The site bound on this alphaproteobacterial DUF427 domain-containing protein poses a mixed chemical problem: charged side chains, costly to strip of water, sit among exposed nonpolar ones, and an antibody Fv must accommodate both. Every structure and binding outcome described here is computed, not measured.

Target: MFVASLGDTVIAKSEDCLVIENNIYFPENDVKTEYLFQTETLTRCPWKGMATYFDIKTMENSVKDGAWSYLRPKSKAKRIKGHIAFWKDVVVKELPAN

Starting Fv: VH: QVQLVQSGAEVKKPGASVKVSCKASGYTLTDDDMQWVRQAPGQGLEWMGEIVPGVNSIEYTENFKDRVTMTRDTSTSTVYMELSSLRSEDTAVYYCARGLSYTRGKVSKEVWGQGTLVTVSS VL: DIQMTQSPSSLSASVGDRVTITCGASENIRYALNWYQQKPGKAPKLLIYGAKKLYDGVPSRFSGSGSGTDFTLTISSLQPEDFATYYCQNFFSPVSTFGQGTKVEIK

A model of the two together, with the target as the first chain:
Amino acid sequence: MFVASLGDTVIAKSEDCLVIENNIYFPENDVKTEYLFQTETLTRCPWKGMATYFDIKTMENSVKDGAWSYLRPKSKAKRIKGHIAFWKDVVVKELPAN
Amino acid sequence: QVQLVQSGAEVKKPGASVKVSCKASGYTLTDDDMQWVRQAPGQGLEWMGEIVPGVNSIEYTENFKDRVTMTRDTSTSTVYMELSSLRSEDTAVYYCARGLSYTRGKVSKEVWGQGTLVTVSS
Amino acid sequence: DIQMTQSPSSLSASVGDRVTITCGASENIRYALNWYQQKPGKAPKLLIYGAKKLYDGVPSRFSGSGSGTDFTLTISSLQPEDFATYYCQNFFSPVSTFGQGTKVEIK
Repeated sequence: MFVASLGDTVIAKSEDCLVIENNIYFPENDVKTEYLFQTETLTRCPWKGMATYFDIKTMENSVKDGAWSYLRPKSKAKRIKGHIAFWKDVVVKELPAN
Repeated sequence: QVQLVQSGAEVKKPGASVKVSCKASGYTLTDDDMQWVRQAPGQGLEWMGEIVPGVNSIEYTENFKDRVTMTRDTSTSTVYMELSSLRSEDTAVYYCARGLSYTRGKVSKEVWGQGTLVTVSS
Repeated sequence: DIQMTQSPSSLSASVGDRVTITCGASENIRYALNWYQQKPGKAPKLLIYGAKKLYDGVPSRFSGSGSGTDFTLTISSLQPEDFATYYCQNFFSPVSTFGQGTKVEIK
């Protein structure tokens, strides 16, 4: 079980996360996407492909480009398609299973 | 200095194959992708495909997927592009190029090989 | 594969002119677009990456704009060394594609 939070606000919670290069990738359906706003920021990883970035805005806090996702990943990364990872002030914790 | 050095020009007959090499120097061949781009005389750039040597990840454009093979030899920092069933339309300069990486806020240096002229004539 | 269509195919311009070149994508590629310059007999050189970011060492007279399906390369004041062919490239999908090119010629 992983939980992503910004301040006191839970942004994502999932038992189905993928861990790639020490980043926790949440399935899109387990993320509160109403807090995510796509930006013009992008990165390119040679084997994963092009990553799109999102601002995170809650009632109390905001983080510029605090999340990313690979919308069209390359063949070796197809499992993370549409998954969302977090960084900066977003805290990702592993919790005990149920 | 970071460089990509390609094998020399080749003359081939229709139906043959050609294998062009691209050797990286000034850095260890890494997880950065290596793209292959060709340009026929008087024509535009045509992306053929790419290889990420460290993980052996390969992508081909639809037009070339049945005739192109990309391989690597990480011990010699070299990638290869082999094009089979050559036609006169395959006469072109073939370039290898290091793809840009933006991971972790870092932008890799753009590098192109010098190009390899492949002439296909009867 | 995503198709990239450049316009115009060629143009004639004088030193000092403002030049614009457009690139259209067959589907939304967001900001995943590069611009290259190529002179005869030479490998291409990157100018703009990520639609609008200036590559290191490229003169500030070059700029890129647009997103989604419509992109523009602008040269604010054409210099003698800018007579070349310009290409856009998509990198949104795993398979990349180039536009057909725009040749900028001396008037």

The prefixes H: and L: mark heavy- and light-chain residues, numbered sequentially along each chain; target residues have no prefix. At the start, H:Asp33 and H:Glu50 form salt bridges with Arg44, H:Tyr102 lies along the strand from Leu42 to Arg44, and H:Val52 covers Pro46 and Trp47. The light chain reaches Glu40, Met50 and Arg72. Each candidate mutates the incumbent, the best design so far.

## Candidate 1

With H:Asp32Tyr, the modelled complex seems more tightly bound. Both side chains at this CDR-H1 position only graze Pro46, so direct contacts do not explain the gain. The tyrosine is carried forward.

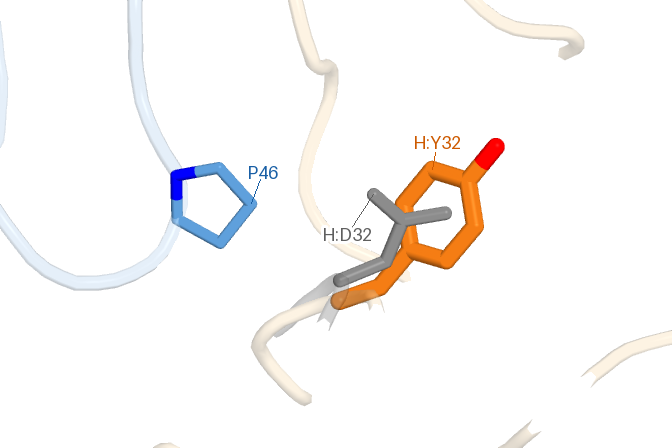
H:Asp32Tyr beside Pro46, with the old side chain gray, the new one orange and the target blue. In every panel, a dashed line is a polar contact in that particular model; some don't hold up in repeat predictions, and the text doesn't count them.

## Candidate 2

Against the incumbent, H:Arg104Ile with L:Phe91Glu is predicted to make a better binder. In CDR-H3, an arginine that hardly reaches Thr43 becomes an isoleucine resting on Thr41, Tyr53 and Trp87. In CDR-L3, glutamate trades packing against Leu42 and Met50 for a salt bridge with Arg44. Both suit their surroundings, but neither can be credited alone. Both are kept.

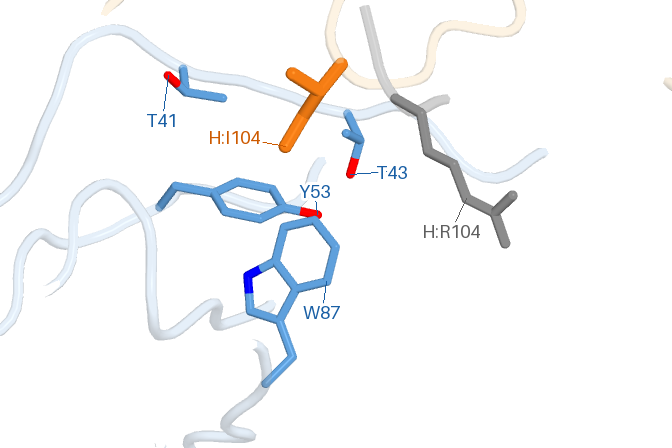
H:Arg104Ile among Thr41, Thr43, Tyr53 and Trp87.

## Candidate 3

H:Val55Ile seems binding-neutral in the prediction. The longer CDR-H2 residue still touches Trp47 and adds packing and a backbone hydrogen bond with Lys76, to no evident benefit. Valine stays.

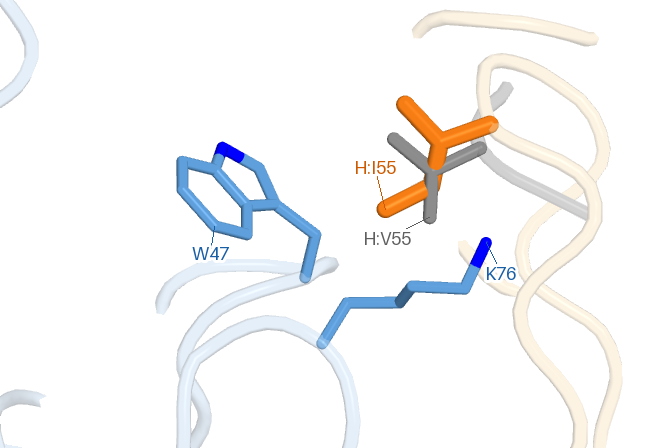
H:Val55Ile beside Trp47 and Lys76.

## Candidate 4

With H:Tyr32Val and H:Gly99Tyr, the computed complex seems more loosely bound. Position 32 remains at the fringe of Pro46, while the new CDR-H3 tyrosine presses on Arg44, which glycine scarcely met. The cost may come from giving up H:Tyr32 or from replacing a flexible glycine with a bulky ring. The incumbent stands.

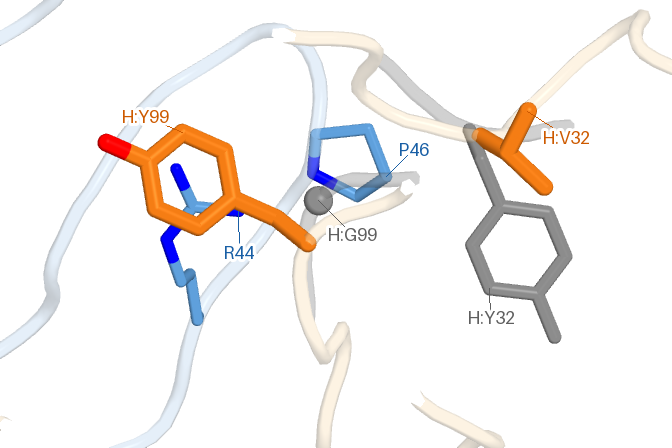
H:Gly99Tyr and H:Tyr32Val near Arg44 and Pro46.

## Candidate 5

H:Val52Asp is predicted to make a far poorer binder than the incumbent. This CDR-H2 position still lies against Pro46 and Trp47, and aspartate even adds a hydrogen bond to the Trp47 backbone. That bond probably cannot repay the cost of desolvating a carboxylate against nonpolar rings. Valine is retained.

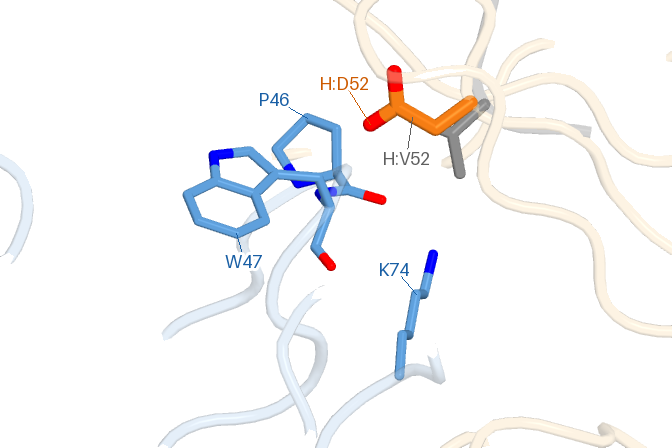
H:Val52Asp with Pro46, Trp47 and Lys74.

## Candidate 6

H:Ser101Thr with H:Ile104Thr seems neutral for predicted binding. Within CDR-H3, position 101 gains packing against Pro46, while position 104 loses its hold on Thr41, Tyr53 and Trp87. The effects may cancel, or both may be small. Neither mutation is kept.

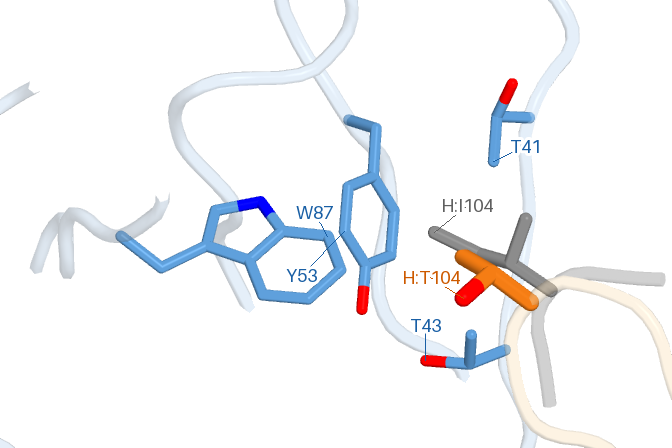
H:Ile104Thr near Thr41, Thr43, Tyr53 and Trp87.

## Candidate 7

With H:Asp33Tyr and H:Tyr102Phe, the modelled complex seems looser. Phenylalanine preserves the contacts of position 102, including the backbone pairing with Arg44. In CDR-H1, tyrosine hydrogen-bonds to Arg44 and leans on it and Pro46, but forfeits aspartate's salt bridges to Arg44 and Lys74. H:Glu50 also loses its bridge to Arg44. Lost charge pairing is the likelier cause, and the pair is dropped.

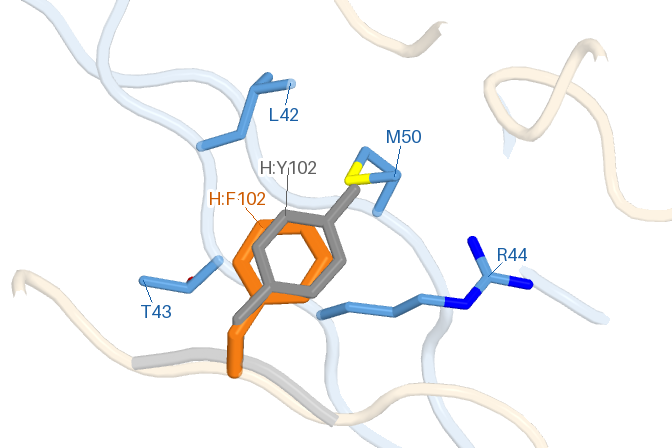
H:Tyr102Phe against Leu42, Thr43, Arg44 and Met50.

## Candidate 8

Against the incumbent, H:Ile58Thr with H:Ser101Ile is predicted to give a better binder. Position 58 in CDR-H2 only brushes Ser75 either way, whereas H:Ile101 settles on Pro46, which serine hardly reached. L:Glu91 also gains contact with Met50. Covering the proline ring plausibly helps, though the mutations are not tested separately. Both are carried forward.

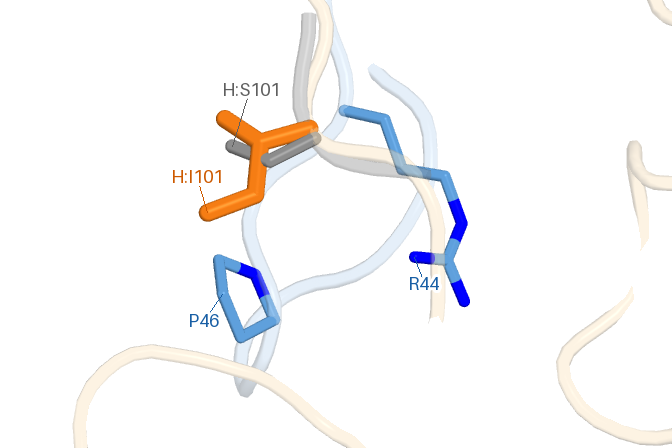
H:Ser101Ile beside Arg44 and Pro46.

## Candidate 9

L:Tyr31His seems to leave computed binding unchanged. The smaller CDR-L1 ring keeps contact with Glu40 but loses Leu42, suggesting that this particular touch is dispensable. Tyrosine stays.

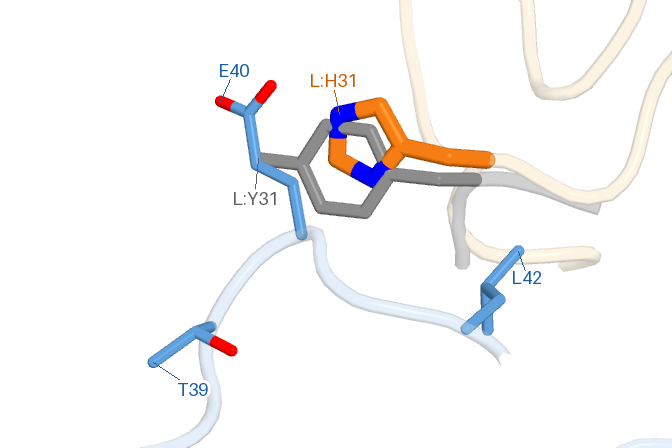
L:Tyr31His near Thr39, Glu40 and Leu42.

## Candidate 10

With L:Tyr31Lys and L:Glu91Leu, the predicted complex seems just as tightly bound. Lysine leaves Leu42 and forms a salt bridge with Glu40, while leucine surrenders the bridge to Arg44 and most contact with Met50. One ion pair may replace the other, or neither may contribute much. The incumbent remains.

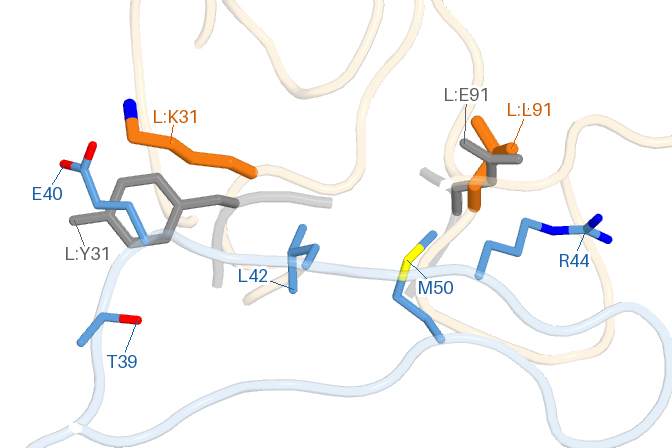
L:Tyr31Lys and L:Glu91Leu with Glu40, Leu42, Arg44 and Met50.

## Candidate 11

H:Ile104Tyr with L:Glu91Tyr is predicted to make a poorer binder. H:Tyr104 keeps Tyr53 and Trp87 and adds hydrogen bonds to Asp65 and Lys88. L:Tyr91 loses the Arg44 bridge and lies on Leu42 and Met50, like the original phenylalanine. Aromatic bulk at either position may cost more than the new contacts return. Neither is adopted.

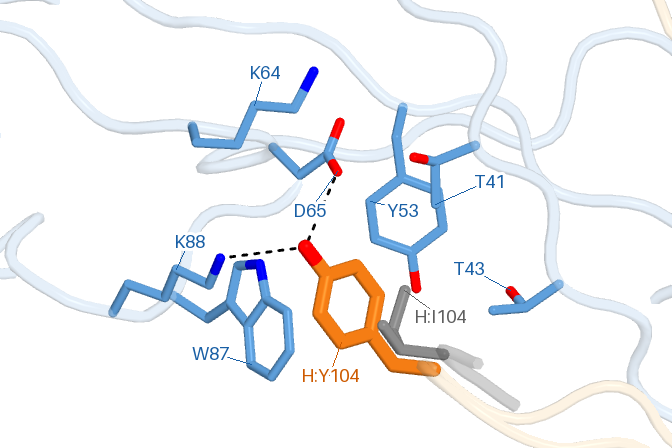
H:Ile104Tyr among Thr41, Tyr53, Asp65, Trp87 and Lys88.

## Candidate 12

H:Ile104Asn with L:Arg30His seems binding-neutral in the model. Histidine in CDR-L1 reproduces arginine's hydrogen bond and packing with Gln38. Asparagine lets go of Tyr53 and Trp87 and only skims Thr43, suggesting that the isoleucine's packing is not essential. The incumbent holds.

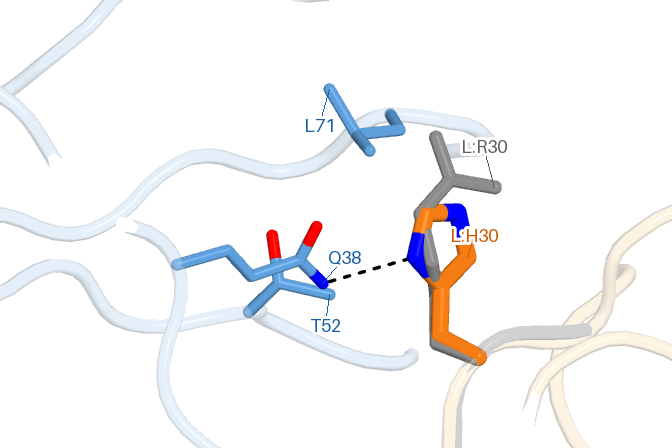
L:Arg30His near Gln38, Thr52 and Leu71.

## Candidate 13

With H:Ile101Phe and L:Phe92Leu, the modelled complex seems more loosely bound. H:Phe101 still covers Pro46, and the CDR-L3 leucine keeps Arg72 but loses Leu71. Although L:Ser93 gains hydrogen bonds with Arg72, H:Val52 slips off Pro46, and L:Ala32 and L:Glu91 off Met50. Either size change could be disturbing the fit, and both are discarded.

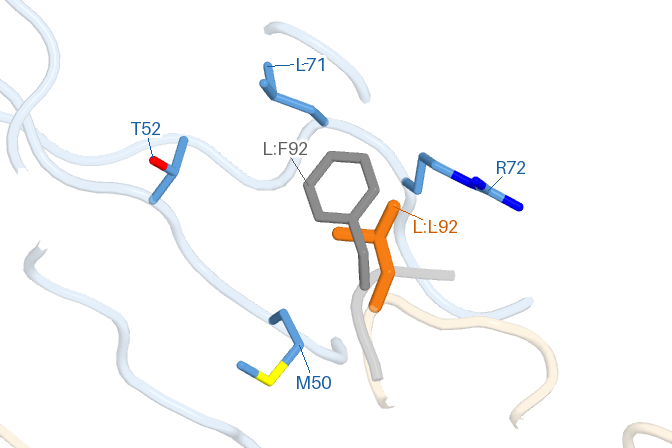
L:Phe92Leu with Met50, Thr52, Leu71 and Arg72.

## Candidate 14

Against the incumbent, H:Ile104Pro with L:Glu91Leu is predicted to leave binding unchanged. Proline retains only Thr43, and leucine touches Met50 without bridging to Arg44. The main contacts gained in candidate 2 thus vanish without penalty, so that improvement may owe more to removing H:Arg104 or L:Phe91 than to their replacements. Neither new mutation is kept.

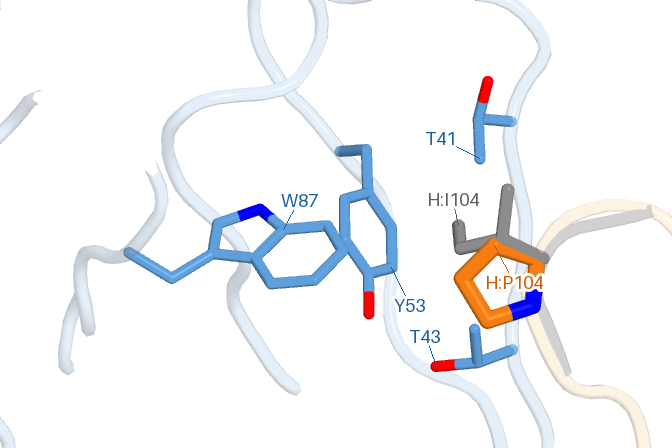
H:Ile104Pro near Thr41, Thr43, Tyr53 and Trp87.

## Candidate 15

L:Gly50His seems neither to help nor to hurt predicted binding. Histidine in CDR-L2 rests on Leu42, which glycine scarcely reached, but packing elsewhere against Glu40, Met50 and Lys76 diminishes, perhaps offsetting the gain. Glycine stays.

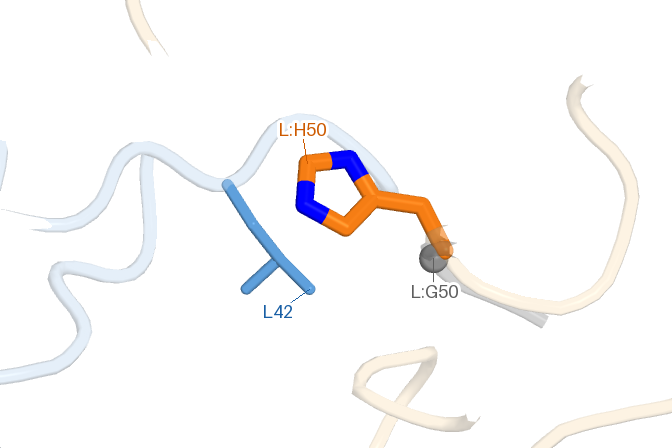
L:Gly50His beside Leu42.

## What the target asks of a binder

Candidate 8 is the best design overall and is predicted to bind far better than the start. It carries H:Asp32Tyr, H:Ile58Thr, H:Ser101Ile, H:Arg104Ile and L:Phe91Glu.

Final Fv: VH: QVQLVQSGAEVKKPGASVKVSCKASGYTLTDYDMQWVRQAPGQGLEWMGEIVPGVNSTEYTENFKDRVTMTRDTSTSTVYMELSSLRSEDTAVYYCARGLIYTIGKVSKEVWGQGTLVTVSS VL: DIQMTQSPSSLSASVGDRVTITCGASENIRYALNWYQQKPGKAPKLLIYGAKKLYDGVPSRFSGSGSGTDFTLTISSLQPEDFATYYCQNEFSPVSTFGQGTKVEIK

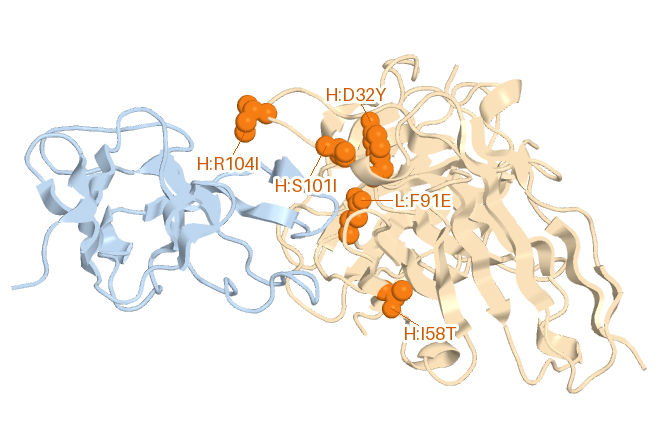
The final complex, with the target pale blue, the binder pale orange and the mutated side chains as orange spheres.

The predictions favor acidic residues facing Arg44 and Lys74, supplied by H:Asp33 and H:Glu50, alongside modest aliphatic side chains: H:Val52 over Pro46 and Trp47, and probably H:Ile101 on Pro46. An aromatic residue at H:102 lines the target strand and pairs with its backbone. Tyrosine is preferred to aspartate at H:32 for reasons the contacts leave open, and keeping L:Phe92 near Leu71 and Arg72 appears prudent.

Positions H:55, L:30, L:31 and L:50 tolerate the substitutions tried. H:104 and L:91 accept small or medium side chains, polar or not, although paired mutations cast doubt on arginine or tyrosine at H:104 and on aromatics at L:91. The predictions argue against giving up the charge at H:33 and, most clearly, against placing a carboxylate at H:52, even when it gains a hydrogen bond.